# Nanobody substitutions against the histidine utilization repressor

A phenylalanine marks the binding site on the histidine utilization repressor of Enterobacteriaceae. It lies in a strand, with leucine and valine nearby and polar, often charged loop residues around them.

Target sequence: MYSSRSRSAPAPFYETVKQDICKKIADGVWQPHDRIPSEAELVAQYGFSRMTINRALRELTDEGWLVRLQGVGTFVAEPKRPVRAV

Starting nanobody: QVQLQESGGGLVQAGGSLRLSCAASGSTSSIVFTGWYRQAPGKEREQVAGITSSGNTYYADSVKGRFTISRDNDTVYLQMNSLKPEDTAVYYCAAVTRSRYRPGRLDAYWGQGTQVTVSS

A model of the two together, with the target as the first chain:
């Protein structure tokens, strides 16, 4: 039996946006300090709600992938190189 | 810590060209991105073009093929060709810098703007 394989719902829309952005950064399509599309441009590109796009950008910013500057743009952050006390 | 001075605006007939300059002074080695923005009367300010310190560029769809951004040392240029009345706006440059006081953060500095008027 089986249906024990949970038919996973598709990833939440905000997660799809986050994964796509992280992939572009990882693939070198967007480099540190590159401008990424605006919230409005991403809404138009994905067709998701503004809340969904905003959540994705906020989470990536909180996680250190992006830097948002109001009125200016959203930029790829420099890779963090943790300087840990060892 | 960065000051920006735009120049090169003016009145031009449709189909004409202008070259805007954004001269940066101060702590210019911290600049990682410089962009051009414009605001037409009654409209929100919009991004037009940008260039990173490594030379990567961005253009809004409305200006692709007509505008070219470039950098020579601490001055960023916007060459505007095939100008249309819809390009009439105040043009601003902005510089994004690494924050001196908050590592990993960015700061933004703005110029005062230069008027571009395209007559039909």
């Amino acid at each position: 039996m089986y249906s024990s394989r949970s038919r996973s719902a598709p990833a939440p829309f905000y997660e799809t946006v986050k994964q796509d952005i992280c992939k572009k950064i990882a693939d070198g399509v967007w480099q540190p300090h590159d401008r990424i599309p605006s919230e409005a441009e991403l809404v138009a590109q994905y067709g998701f709600s503004r809340m969904t796009i905003n959540r994705a950008l906020r989470e990536l910013t909180d996680e250190g992938w992006l830097v948002r500057l109001q009125g200016v743009g959203t930029f790829v952050a420099e890779p963090k190189r943790p300087v840990r006390a060892v | 810590q960065v000051q920006l001075q735009e120049s090169g605006g003016g009145l031009v007939q449709a189909g004409g060209s202008l070259r805007l300059s954004c001269a940066a002074s101060g702590s210019t080695s911290s600049i990682v991105f410089t962009g051009w923005y414009r605001q037409a009367p009654g409209k929100e300010r919009e991004q037009v073009a940008g260039i990173t310190s490594s030379g990567n560029t961005y253009y809004a769809d409305s200006v692709k093929g007509r505008f070219t951004i470039s950098r020579d040392n601490d001055t960023v240029y916007l060459q505007m060709n095939s100008l249309k009345p819809e390009d009439t706006a105040v043009y601003y440059c902005a510089a994004v810098t690494r924050s001196r006081y908050r590592p990993g953060r960015l700061d933004a500095y703005w110029g005062q703007g230069t008027q571009v008027t395209v007559s039909s």

All structures and outcomes were computed rather than measured. Numbering is sequential along each chain, with no antibody scheme applied.

Initially, binder Phe33, Val96 and Leu106 packed against that phenylalanine, target Phe75, while framework Tyr37 and Trp110 met target Val72. Each variant was built on the best design so far, called the reference, and compared with it.

## 1. T52Y, V96L and R98Y

With T52Y in CDR2 and V96L and R98Y in CDR3, the modelled interface deteriorated sharply. No reliable pose emerged. Larger side chains may have crowded target Asp34, Leu69 and Phe75, and tyrosine could not reproduce the salt bridge from binder Arg98 to target Glu78.

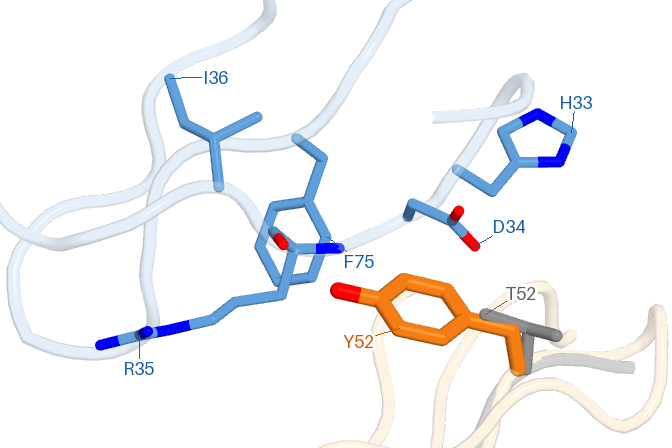
T52Y laid onto the earlier pose near target His33, Asp34 and Arg35, with the old side chain gray, the new one orange and target residues blue. Here and below, any dashes link polar atoms that lie close in one sampled model; the text follows the consensus of the predictions, so the two can differ.

## 2. Y58N, R98K, L106T and A108L

Y58N in CDR2, with R98K, L106T and A108L in CDR3, made binding far less likely by the model. The binder could not be placed confidently. Lysine preserved the charge at 98, but the smaller residues at 58 and 106 plausibly sacrificed packing on target Arg35 and on the hydrophobic patch of Val67, Leu69 and Phe75.

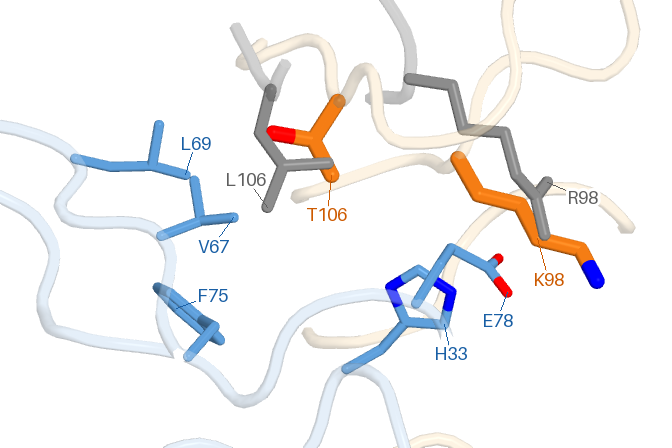
L106T and R98K with target Val67, Leu69, Phe75 and Glu78.

## 3. F33Y, T97V, P103I and R105Q

The modelled interface improved with F33Y in CDR1 and T97V, P103I and R105Q in CDR3, and this variant became the reference. Binder Tyr33 packed against target Arg35 and Phe75, as phenylalanine had. The other positions made no consistent target contact before or after, so contacts did not explain the gain.

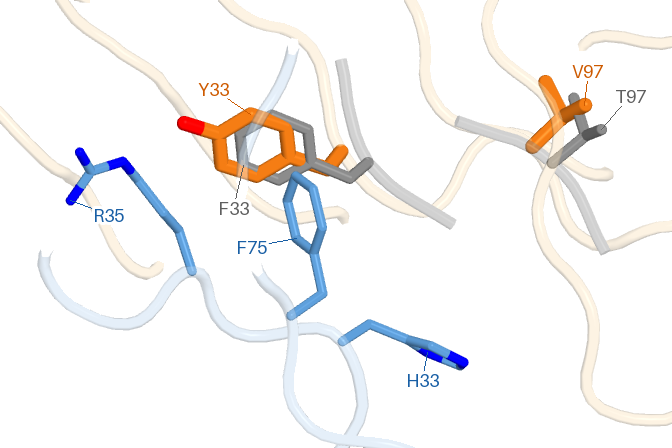
F33Y and T97V with target His33, Arg35 and Phe75.

## 4. S54R, G104Y and L106Q

Combining S54R in CDR2 with G104Y and L106Q lowered the modelled likelihood of binding. Binder Arg54 gained hydrogen bonds and a salt bridge to target Asp34, while Tyr104 only grazed the surface. Gln106 hydrogen-bonded to target His33 but gave up Leu69 and Phase-neighbouring Phe75, suggesting that the added polar contacts did not offset lost hydrophobic packing.

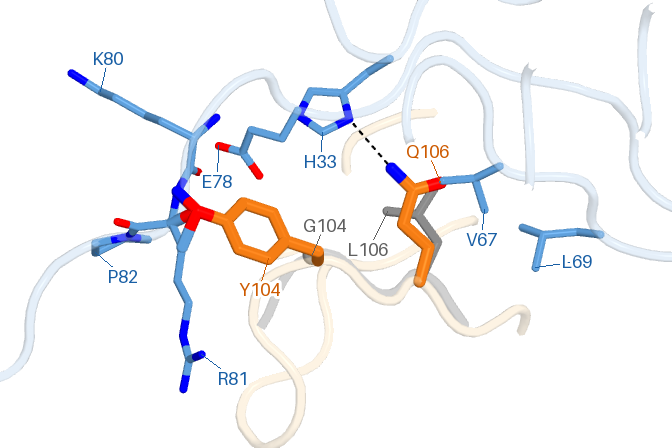
L106Q and G104Y with target His33, Val67, Leu69 and Glu78.

## 5. S54T, N56I and L106F

S54T and N56I in CDR2, together with L106F, caused a large deterioration in the modelled interface. Isoleucine could not keep the hydrogen bond from binder Asn56 to target Asp34, and Thr54 stayed out of contact. Phe106 retained leucine's partners and added target His33, so broader packing did not ensure a better result.

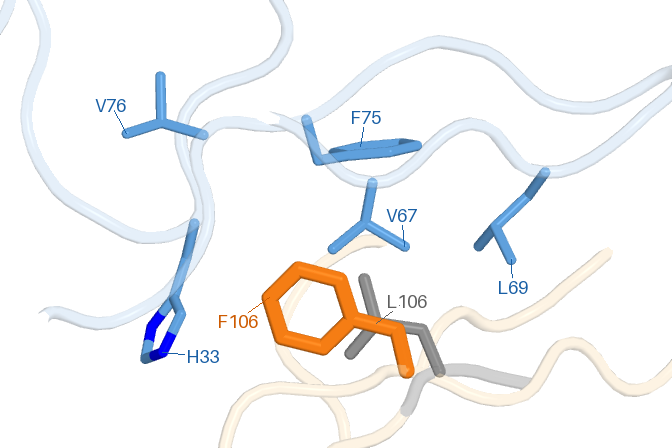
L106F with target His33, Val67, Leu69 and Phe75.

## 6. Y33W, N56K and V96Y

The variant carrying Y33W, N56K and V96Y was much less likely to bind, by the model. Its pose was uncertain. Binder positions 33 and 96 had both rested on target Phe75, and enlarging them together may have overfilled that space.

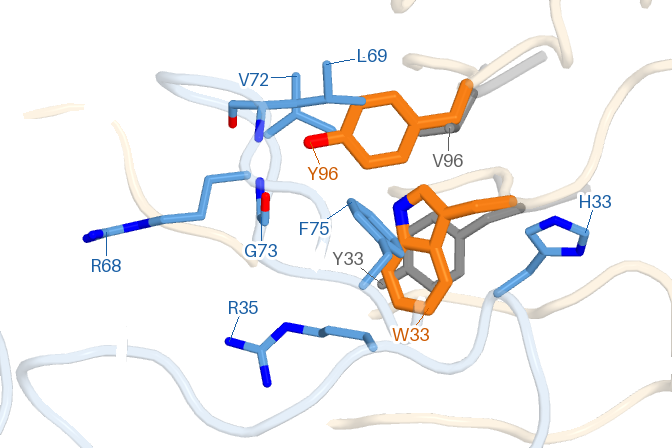
V96Y and Y33W laid onto the earlier pose near target Arg35, Leu69 and Phe75.

## 7. T52H, L106F and A108V

After T52H, L106F and A108V, the modelled interface deteriorated markedly. Binder His52 packed on target His33 and Val108 on Leu69 and Val72, where their predecessors had made only glancing contact. Phe106 also reached target His33 but lost Phe75, perhaps because a rigid ring fitted the patch less well than leucine.

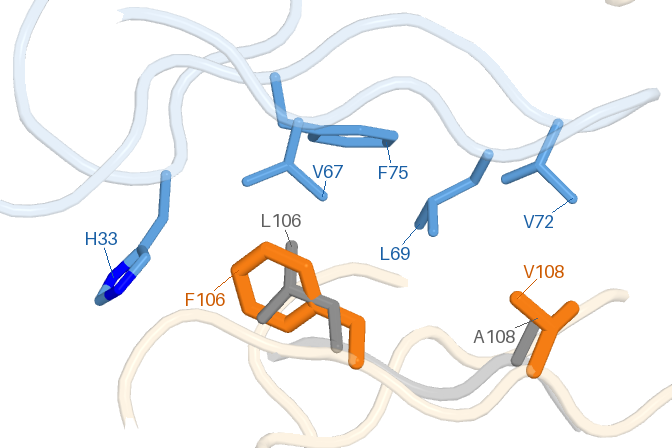
L106F and A108V with target His33, Leu69, Val72 and Phe75.

## 8. V32N, V96S and L106Y

V32N in CDR1, with V96S and L106Y, left the design far less likely to bind in the model. Binder Asn32 and Tyr106 both gained hydrogen bonds to target His33, and Tyr106 another to the Val76 backbone. Ser96, however, lost valine's packing on target Leu69. Placing polar groups against the hydrophobic patch may have outweighed the new bonds.

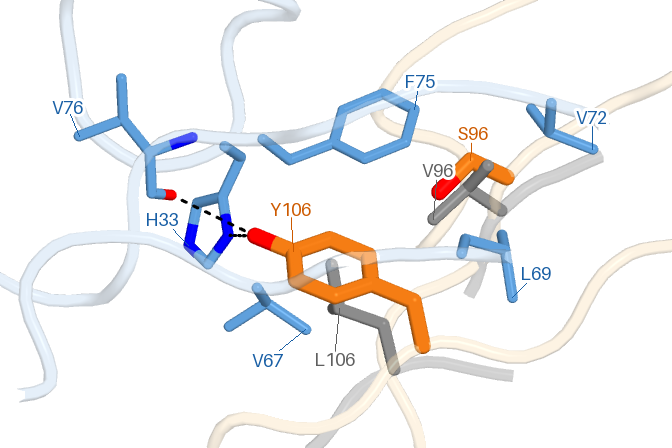
L106Y and V96S with target His33, Leu69, Phe75 and Val76.

## 9. V32Q, Y58N and V96S

The modelled interface deteriorated with V32Q, Y58N and V96S. Binder Gln32 traded packing on target His33 for a hydrogen bond. Asn58 lost tyrosine's bond to target Glu41 and scarcely reached Arg35, which also lost its bond to binder Gln47. Ser96 merely brushed target Leu69 and Phe75, so both shortened side chains probably left gaps.

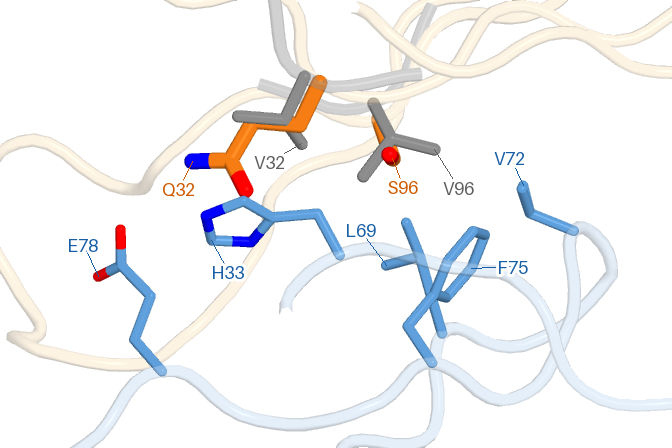
V96S and V32Q with target His33, Leu69 and Phe75.

## 10. T52K, Y58F and R98Y

By the model, T52K, Y58F and R98Y greatly reduced the likelihood of binding. Binder Lys52 formed a salt bridge with target Asp34, while Asn56 lost its bond there. Phe58 still packed on target Arg35 but lacked the hydroxyl for Glu41, and Tyr98 rested on His33 instead of pairing with Glu78. Losing these acidic partners was a plausible cost.

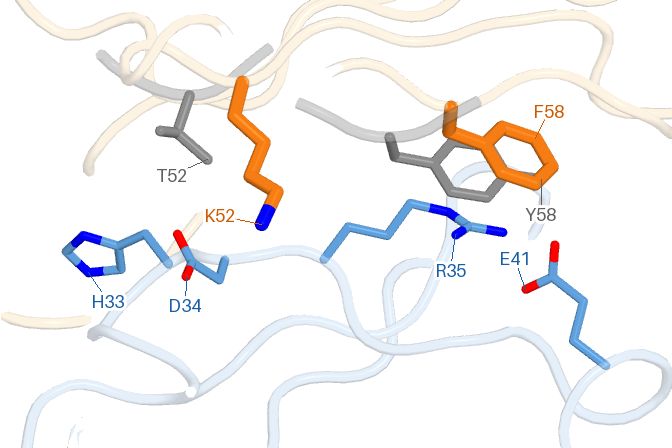
T52K and Y58F with target Asp34, Arg35 and Glu41.

## 11. V32A, Y33R and Y58R

V32A, Y33R and Y58R produced a steep deterioration of the modelled interface. The pose shifted: binder Ala32 moved to target Ala26, Arg33 to Ile25 and Pro32, and Arg58 to Gln31 and Asp34. Binder Tyr37 lost its backbone bond to target Val72. Replacing the rings beside target Arg35 with like charges may have driven the displacement.

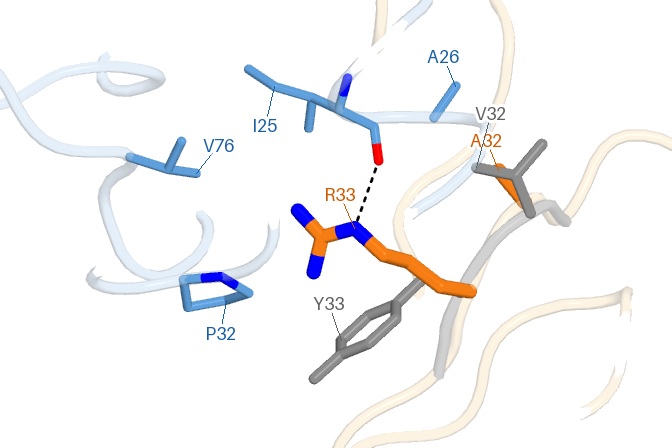
Y33R and V32A, with the old binder laid onto the new pose, near target Ile25, Ala26 and Pro32.

## 12. Y33R, S54R, R98S and L106F

With Y33R, S54R, R98S and L106F, binding became less likely by the model. Binder Arg33 kept target Phe75 and bonded to the His33 backbone but left Arg35, while Arg54 reached target Pro32. Ser98 could not form the salt bridge to target Glu78, and neither Phe106 nor Val96 packed on Phe75. These losses probably dominated.

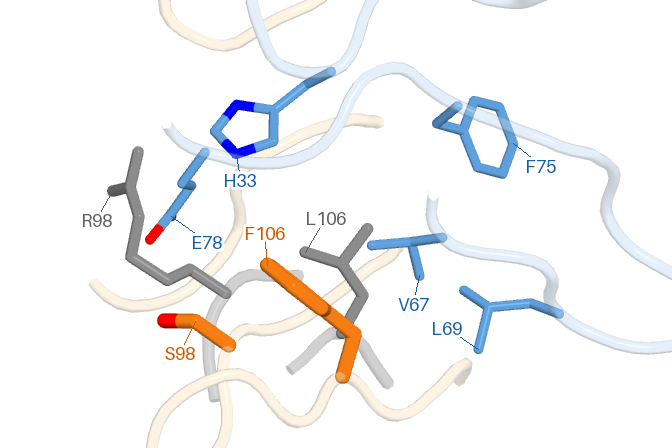
L106F and R98S with target Val67, Leu69, Phe75 and Glu78.

## 13. Y33D, R98Q, G104R and L106M

The modelled interface deteriorated under Y33D, R98Q, G104R and L106M. Binder Asp33 lost packing on target Arg35 despite its complementary charge, and Met106 exchanged Leu69 for His33. Neutral Gln98 touched target Glu78 without a salt bridge, while Arg104 approached target Lys80, a potentially repulsive pairing.

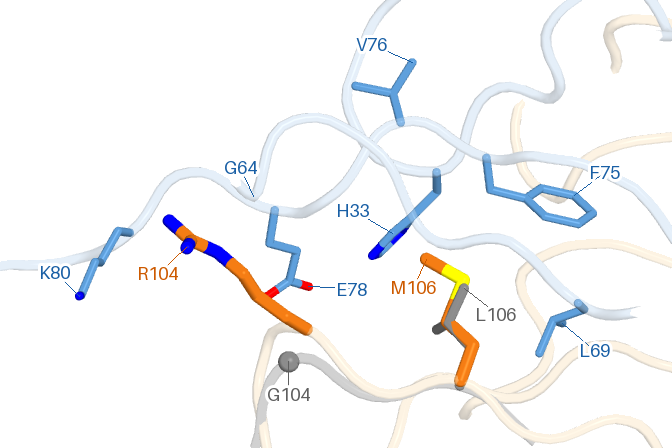
L106M and G104R with target His33, Leu69, Phe75 and Lys80.

## 14. S54G, G104L and A108S

S54G, G104L and A108S made the design far less likely to bind, by the model. Binder Leu104 gained packing on target Glu78, position 54 remained out of contact, and Ser108 grazed target Val72 as alanine had. These small contact changes did not account for so large a decline.

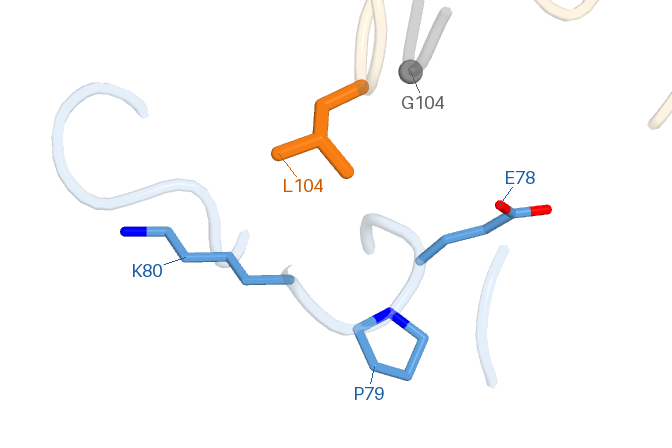
G104L with target Glu78, Pro79 and Lys80.

## 15. T52S, D107L and A108V

With T52S in CDR2 and D107L and A108V in CDR3, the modelled interface improved, giving a new reference. Binder Ser52 packed on and hydrogen-bonded to target Asp34, which threonine had only grazed, and Ser54 gained a bond to it too. Small hydroxyl side chains appeared to suit this carboxylate. Val108 packed on target Leu69 and Val72, as in the unfavorable variant 7, and Leu107 made no consistent contact. No substitution could be credited alone.

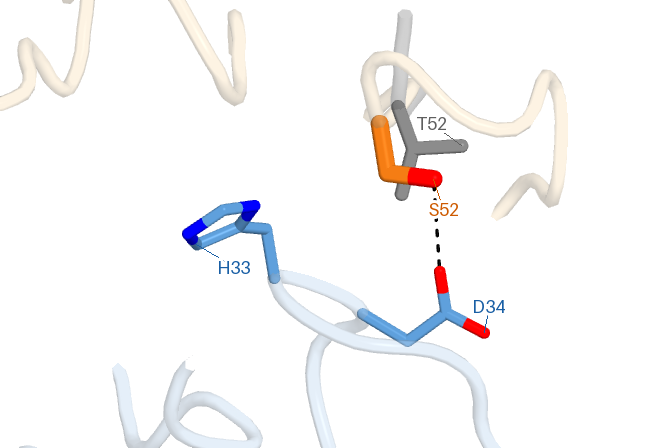
T52S with target His33 and Asp34.

## 16. T57I, R100G and G104N

T57I in CDR2, with R100G and G104N in CDR3, raised the modelled likelihood of binding, and all were carried forward. Where glycine had only brushed target Val67, binder Asn104 packed on Val67, Ala77 and Glu78 and hydrogen-bonded to the Glu78 backbone. Ile103 also reached target Glu78, although Asn56 lost its bond to Asp34. Positions 57 and 100 stayed out of contact, making the added CDR3 contacts a plausible but unisolated cause.

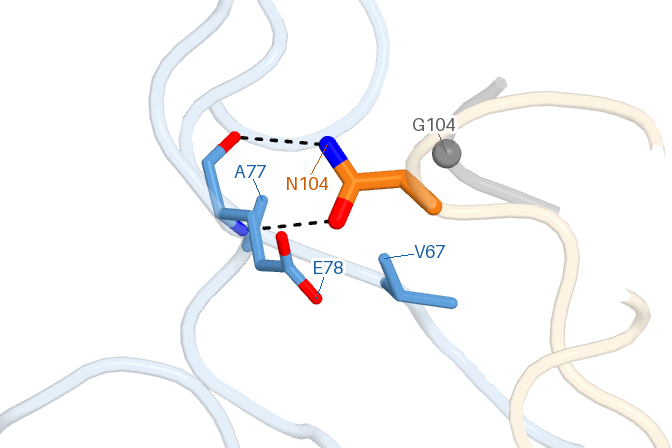
G104N with target Val67, Ala77 and Glu78.

## The final design and what the predictions favor

Variant 16 was the best overall, combining the substitutions of variants 3, 15 and 16. Its interface was confidently predicted and much improved over the start.

Final nanobody: QVQLQESGGGLVQAGGSLRLSCAASGSTSSIVYTGWYRQAPGKEREQVAGISSSGNIYYADSVKGRFTISRDNDTVYLQMNSLKPEDTAVYYCAAVVRSGYRINQLLVYWGQGTQVTVSS

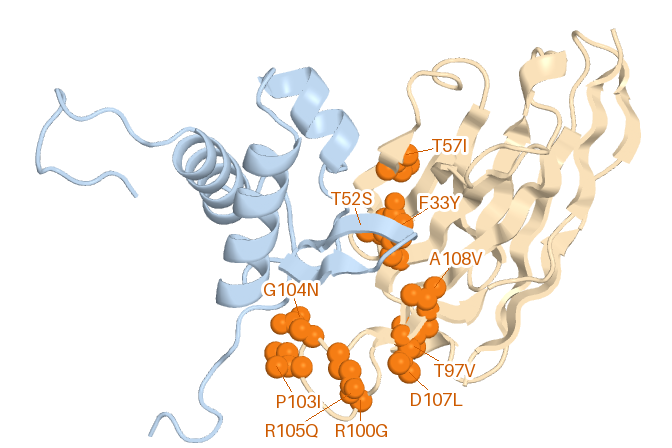
The final complex, with the target pale blue, the binder pale orange and side chains that differ from the start as orange spheres.

Because substitutions came in groups, preferences at single positions remain inferences. The predictions favored aliphatic side chains at binder positions 96, 106 and 108 over the target's strand patch of Val67, Leu69, Val72 and Phase-adjacent Phe75, and valine at 32 against target His33. They favored tyrosines at 33 and 58 against target Arg35, the latter also bonding to Glu41. Framework Tyr37 and Gln47 supplied hydrogen bonds to the target's Val72 backbone and Arg35.

Around the patch, the model preferred serines at binder positions 52 and 54 for target Asp34, arginine at 98 for the Glu78 carboxylate, and asparagine at 104 for its backbone.

The predictions argued against bulky residues at 52, positive charge near target Arg35 or Lys80, and trading hydrophobic packing for extra hydrogen bonds. Every variant that replaced binder Val32, Tyr58, Val96, Arg98 or Leu106 fared worse in the model.